The target was a DUF3224 domain-containing protein from Sistotremastrum.

Target sequence: MSPQFKEERQGISLKQSGRDSAATRQSLALGGELKVEADGQTLRWTLDHLHGQGPANGHVGKGVFHSYVGSEDAAGFIAGTYTLKIHGQHADLRLVDADGLVGVFSGEGKQQGLDGDYEGSYKRA

Starting minibinder: QNINLGMSEESVKKAEEEIERAVKAGEKEVTIIITQKSGTVKTVTIKKGTTLEFVYNTLETLPPEDRPKAFMVLHFAMILLKNQ

A model of the two together, with the target as the first chain:
Amino acid sequence: MSPQFKEERQGISLKQSGRDSAATRQSLALGGELKVEADGQTLRWTLDHLHGQGPANGHVGKGVFHSYVGSEDAAGFIAGTYTLKIHGQHADLRLVDADGLVGVFSGEGKQQGLDGDYEGSYKRA
Amino acid sequence: QNINLGMSEESVKKAEEEIERAVKAGEKEVTIIITQKSGTVKTVTIKKGTTLEFVYNTLETLPPEDRPKAFMVLHFAMILLKNQ
């Protein structure tokens, strides 16, 4: 499986015309595993080469969620702000920069202690 | 074209195949009928020019448990129509 396809996924074949396949890979620029840890003061997460952090709002816990980051364009995810909503075994992550909403991750997994809404900043590691 | 999406892996795969077929046939929009885990139905139309913001806002109208598979299909439709 090619590296670009591991991010795409879930029953979608990326075998398209060359144009469609390339555009789809760019739109699925990041995928895989969102790891989240909170120590009561700081929440930190990682997703591929991106690292985010912000207030933990008193939460202490860990979680891992799986999906991909979907985007509109081949924009690089360099740095910006995020919102992260964890409810049960589901997590929604929004990635925002100066141009607006640039990426969305909506996934499922397992977590303990993280139910809530979070915000902060992210950057490429 | 009206495309049914349930919450199974099979339904996701089938919906994506139907979307791809419609877009390759020249359709400029697809309507996705999402049957939530509760049984409640939500109807969403994705057309050429639909933004990621619209897709995300649509997810917010769904229970969290229904969002990952809905996102997968809605984003797929958005990208295919954008690149048509």

However plausible they seem, the structures and binding effects described here were computed, and none was measured.

The first candidate, Met72Leu, was predicted to weaken binding severely. In the starting design, which served as the initial reference, Met72 of the binder's third helix only grazed target Tyr68. With leucine, the binder could not be placed reliably on the target. So faint a contact did not explain so large a loss.

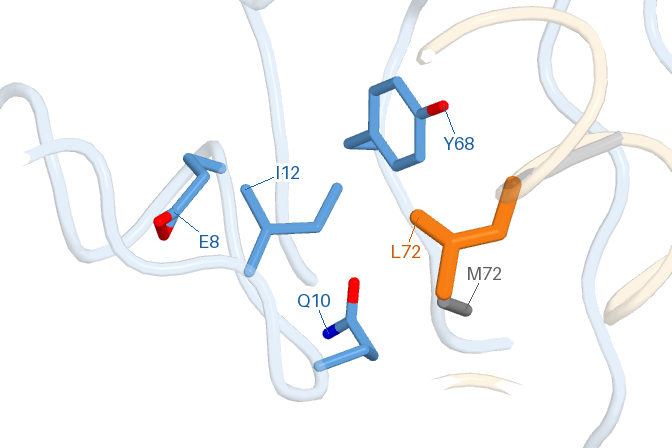
Met72Leu overlaid on the reference pose near target Gln10 and Tyr68, with the old side chain gray, the new one orange and target residues blue. Only one of the repeated predictions is pictured each time, with dashes for its possible hydrogen bonds; the text goes by what most predictions agree on, which may be fewer bonds.

Arg67Lys appeared detrimental to binding in the model. Arg67, also in the third helix, formed a salt bridge with target Asp92. Lysine kept that bridge, but binder Glu60 now lay close to the like-charged Asp92. Arginine's broader charged group may have suited this acidic neighborhood better.

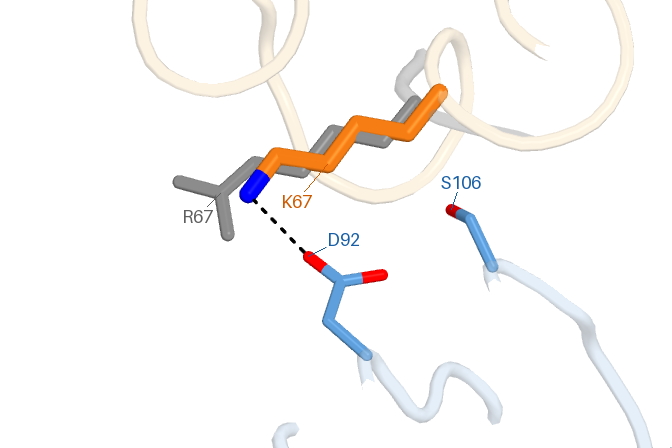
Arg67Lys with target Asp92 and Ser106.

When Pro64Thr was introduced, predicted binding fell sharply. The proline, early in the third helix, rested against target His87 and His90. Threonine retained His90 and made a backbone hydrogen bond to it, but lost His87 as the binder shifted. A small polar side chain was probably a poor substitute for a ring against these histidines.

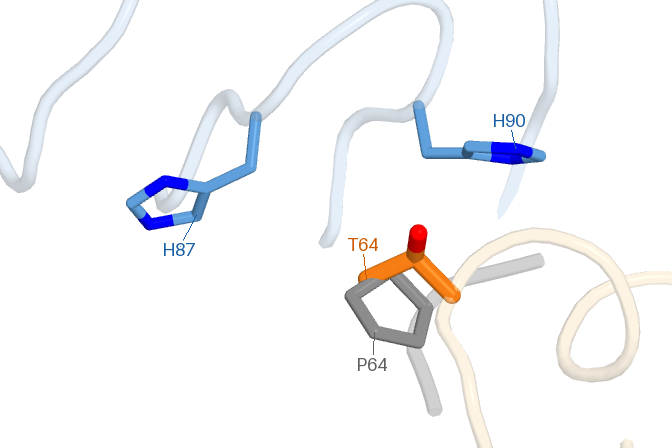
Pro64Thr with target His87 and His90.

For Glu53Arg, the model returned greatly impaired binding. Glu53, in the second helix, lay against target Leu101, whereas the arginine candidate had no dependable binding arrangement. Reversing the charge near target Arg94 could have introduced repulsion.

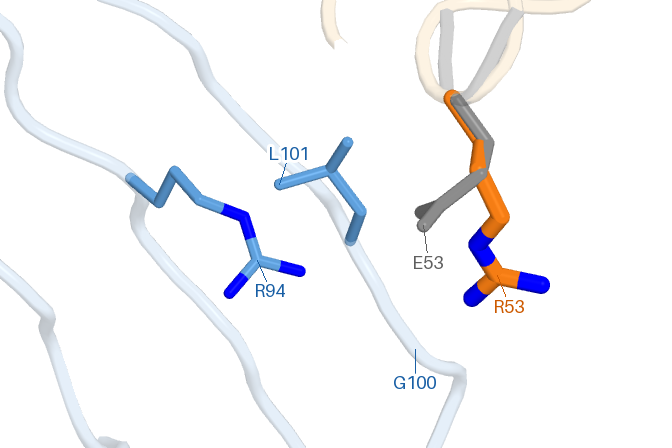
Glu53Arg overlaid on the reference pose near target Arg94 and Leu101.

Leu52Pro was computed to bind far more weakly than the reference. From the second helix, Leu52 nestled among target Gly70, Ser71, Glu72, Leu101, Gly103 and Val104, and its backbone formed a hydrogen bond with Glu72. No convincing complex emerged with proline, which is shorter and lacks a backbone amide hydrogen. It presumably could not reproduce leucine's fit.

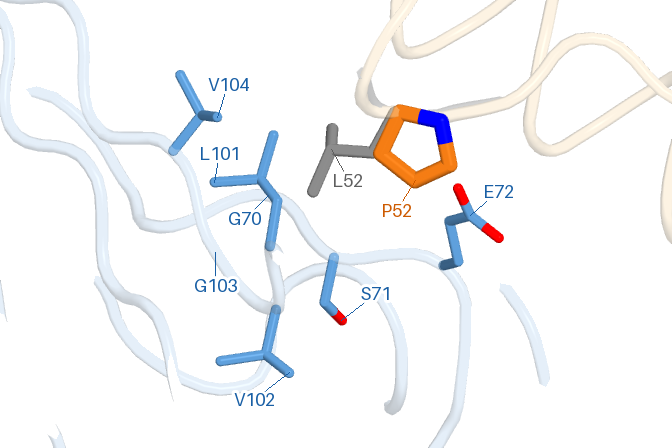
Leu52Pro overlaid on the reference pose near target Gly70, Glu72, Leu101 and Val104.

Ile79Ser was predicted to weaken binding greatly. Ile79, late in the third helix, touched target Ser27, and with serine the binder's placement became uncertain. The loss of hydrophobic bulk may have undermined this edge of the interface or the binder's own packing.

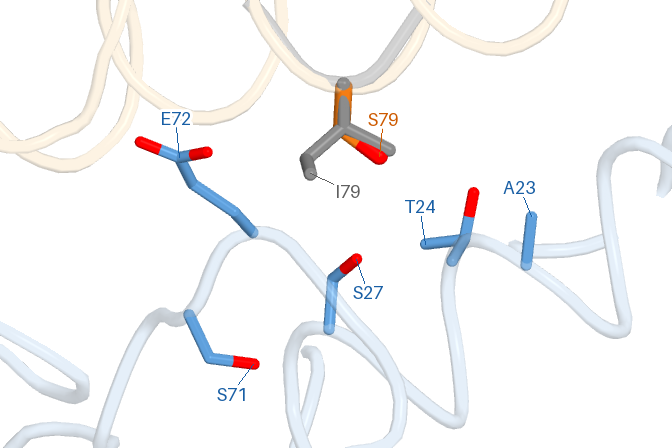
Ile79Ser overlaid on the reference pose near target Thr24, Ser27 and Glu72.

Leu52Phe appeared highly detrimental to modelled binding. Although it preserved the hydrophobic character of the side chain lying over target Gly70, Gly103 and Val104, it yielded no reliable complex. Together with the proline result, this suggested a site selective for shape, where a rigid aromatic ring fitted poorly.

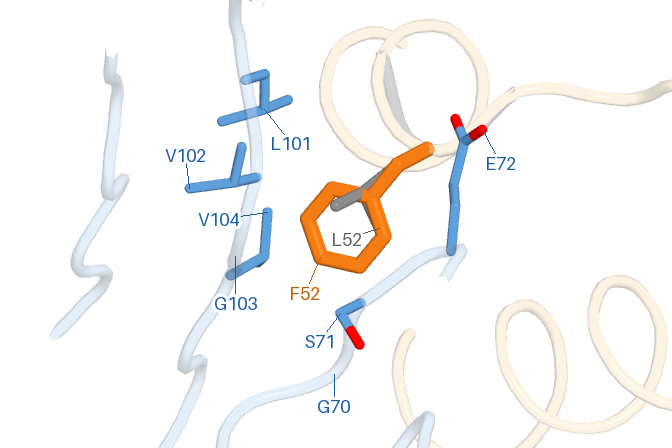
Leu52Phe overlaid on the reference pose near target Gly70, Leu101, Gly103 and Val104.

With Glu60Tyr, predicted binding dropped steeply. Glu60, in the second helix, had formed a salt bridge with target Lys85, and the tyrosine candidate could not be positioned with confidence. A bulky ring was perhaps hard to accommodate beside the charged target residues Lys85 and Asp92.

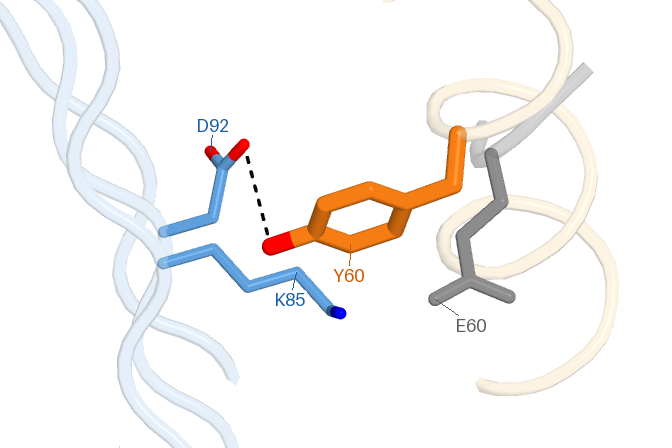
Glu60Tyr with target Lys85 and Asp92.

The calculation for Val12Thr indicated essentially unaltered binding. Val12, in the first helix, merely brushed target Gln10, and threonine made no persistent contact, as suited a peripheral position. Elsewhere, binder Glu53 gained a salt bridge with target Arg94 and binder Asn83 a hydrogen bond with target Thr24, without evident benefit. The change was not retained.

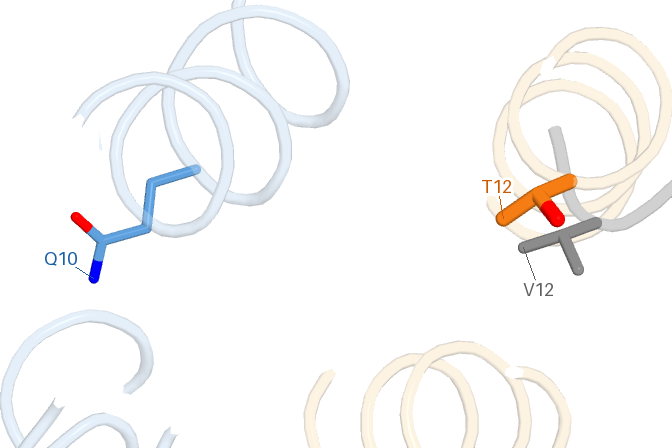
Val12Thr with target Gln10.

Met78Asn was computed to be much weaker in binding than the reference. Met78, in the third helix, leaned against target Glu72, while asparagine left no trustworthy arrangement of the two proteins. Methionine's long nonpolar chain probably covered the glutamate's hydrocarbon portion in a way that a short amide could not.

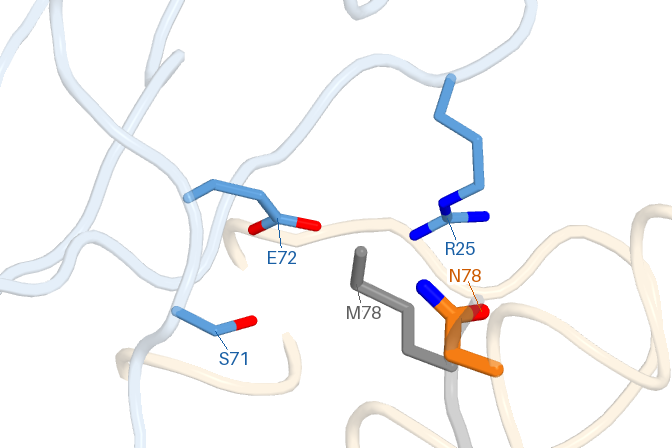
Met78Asn with target Arg25, Ser71 and Glu72.

Glu60Gln was predicted to improve binding. The salt bridge to target Lys85 gave way to a hydrogen bond with target Asp92, the binder shifted, and its Glu53 paired with target Arg94. Glutamine kept glutamate's dimensions, unlike tyrosine, while replacing a negative charge near Asp92 with a hydrogen-bond donor. This apparently outweighed the lost bridge, and the candidate became the reference.

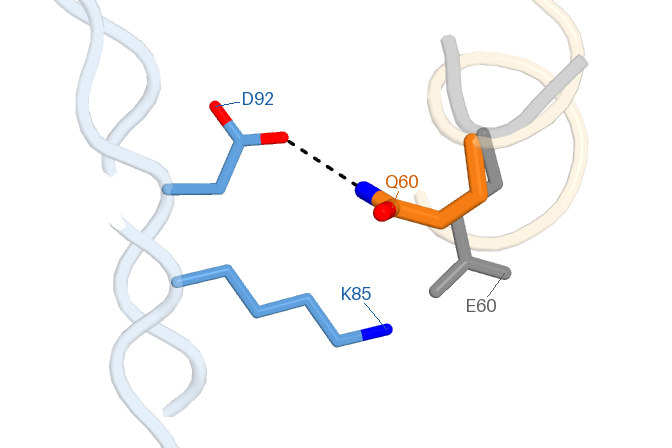
Glu60Gln with target Lys85 and Asp92.

Pro64Glu appeared strongly detrimental in the prediction. In the new reference, Pro64 touched only target His90. Glutamate lay against both His87 and His90, with a hydrogen bond to the former and a backbone hydrogen bond to the latter. These added contacts did not account for the loss, although, as with threonine, a polar side chain may have been unsuited to this surface.

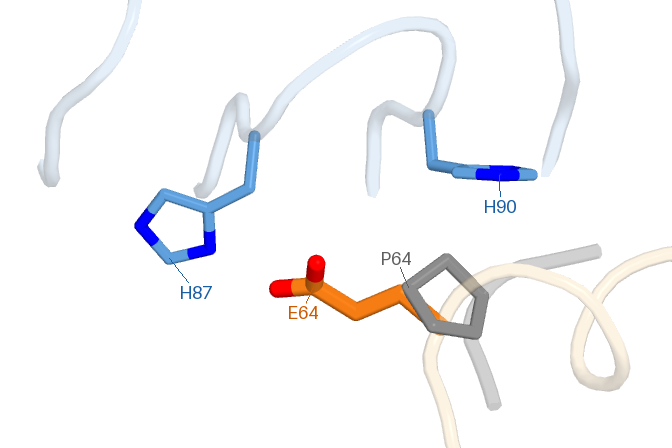
Pro64Glu with target His87 and His90.

When Met72Tyr was made, predicted binding stayed about level. Where methionine had skimmed target Tyr68, tyrosine packed against both Tyr68 and Val69. The binder moved, however, so that its Leu52 gained target Ser27 and Leu28 but lost Ser71 and Glu72, including the backbone hydrogen bond. Gains and losses may have cancelled, and methionine was kept. Why tyrosine was tolerated when leucine was not remained unclear.

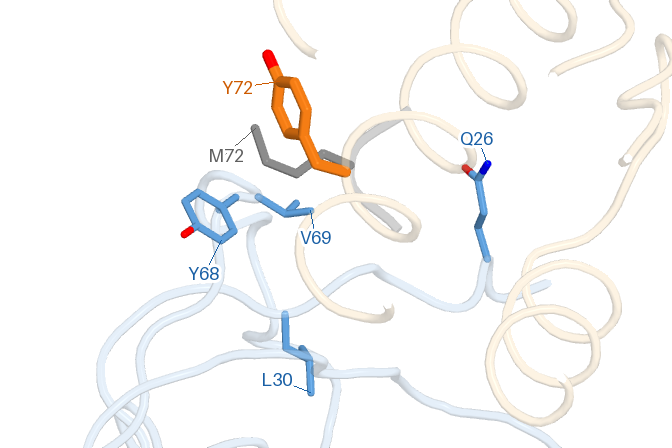
Met72Tyr with target Tyr68 and Val69.

For Lys82Arg, the model gave impaired binding. Lys82, near the end of the third helix, formed a hydrogen bond to the backbone of target Glu72 and a salt bridge with target Asp73. Arginine kept the hydrogen bond but moved its bridge to Glu72, and binder Met78 lost contact with that residue. Despite the conserved charge, the larger group seemed to disturb the packing around this acidic loop.

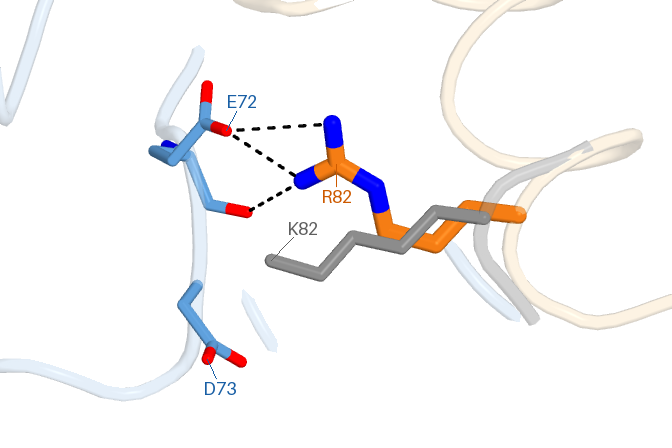
Lys82Arg with target Glu72 and Asp73.

Pro64Trp was computed to bind more strongly than the reference. Whereas proline touched target His90, tryptophan spread across Lys85, His87, His90, Ala91 and Asp92. Binder Glu16 also gained a salt bridge with target Arg25, against which binder Phe76 now packed. The broad indole ring probably covered this patch of strands better than proline, threonine or glutamate could. The candidate became the reference, carrying Gln60 with it.

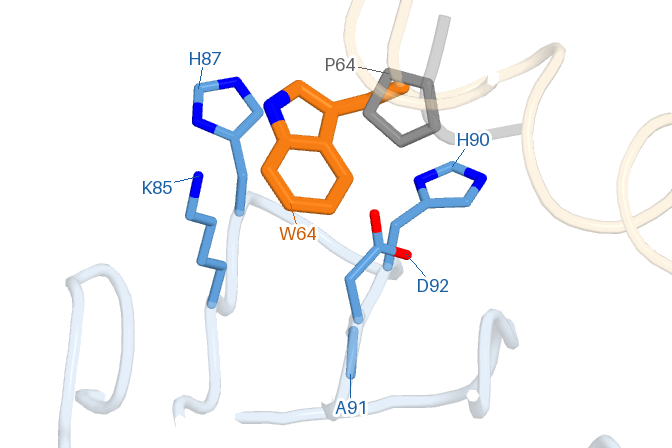
Pro64Trp with target Lys85, His87, His90, Ala91 and Asp92.

Thr45Pro was predicted to strengthen binding. Neither threonine nor proline at this position in the binder's third strand made lasting contact with the target, so the interface offered no explanation. An indirect effect on the binder's backbone was possible. The change joined Gln60 and Trp64 in the reference.

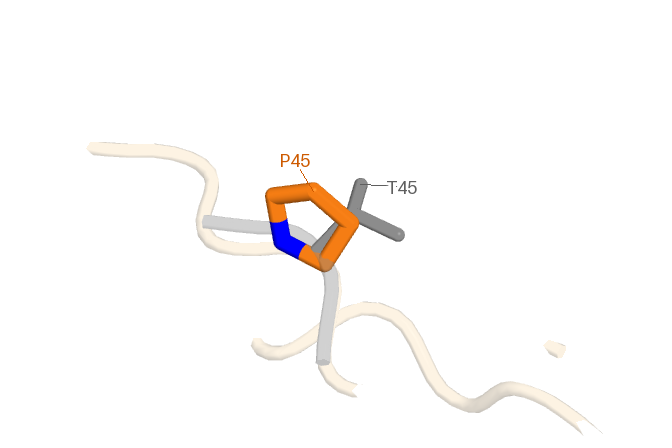
Thr45Pro, with no target residue near enough to be drawn.

Tyr56Phe appeared unfavorable for modelled binding. Tyr56, in the second helix, rested on target Arg94 and Val104. Phenylalanine kept both contacts, although the binder shifted. The hydroxyl may have helped to seat the ring in these partly polar surroundings, but no lost hydrogen bond was identified. Tyrosine was kept.

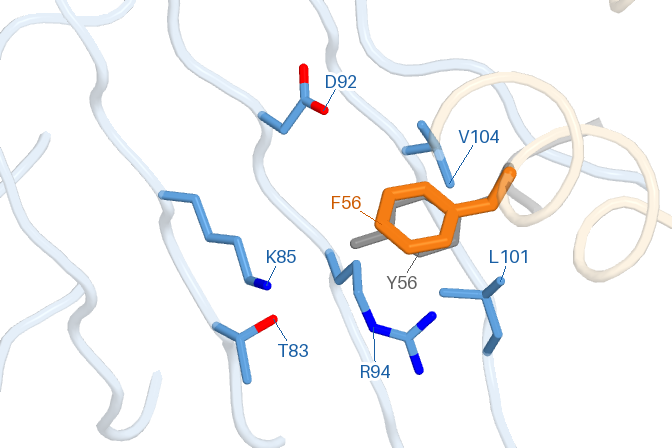
Tyr56Phe with target Lys85, Asp92, Arg94 and Val104.

The best design therefore combined Glu60Gln, Pro64Trp and Thr45Pro. It was predicted to bind far better than the starting design, through a confidently modelled interface.

Final sequence: QNINLGMSEESVKKAEEEIERAVKAGEKEVTIIITQKSGTVKTVPIKKGTTLEFVYNTLQTLPWEDRPKAFMVLHFAMILLKNQ

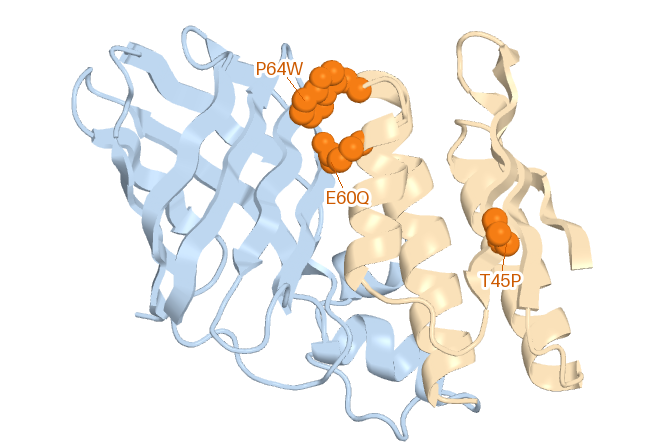
The final complex, with the target pale blue, the binder pale orange and the side chains that differ from the start shown as orange spheres.

Overall, the predictions favored a binder that laid its second and third helices across the target's strands and the loop bearing Glu72. Leucine was preferred at binder position 52, over target Gly70, Gly103 and Val104, with tyrosine at 56 against Arg94 and Val104, and tryptophan at 64 across His87 and His90. The binder's Met78 and Ile79 supplied nonpolar bulk beside target Glu72. Binder Pro68, Phe71 and His75 completed the interface around target Tyr68 and Ser106, although they were never varied.

Among the polar positions, the predictions favored glutamate at binder position 53 opposite target Arg94, and a neutral glutamine at 60, which in the final model formed hydrogen bonds with both target Lys85 and Asp92. Arginine was preferred at 67 for target Asp92, and lysine at 82 for target Asp73. Away from the interface, proline was favored at 45. The changes to avoid in the binder were proline or phenylalanine at 52, a positive charge at 53, loss of the hydroxyl at 56, tyrosine at 60, threonine or glutamate at 64, leucine at 72, and short polar residues at 78 or 79. Even exchanging lysine and arginine at 67 or 82 lowered predicted binding, suggesting that this target required the right side-chain shape as well as the right charge.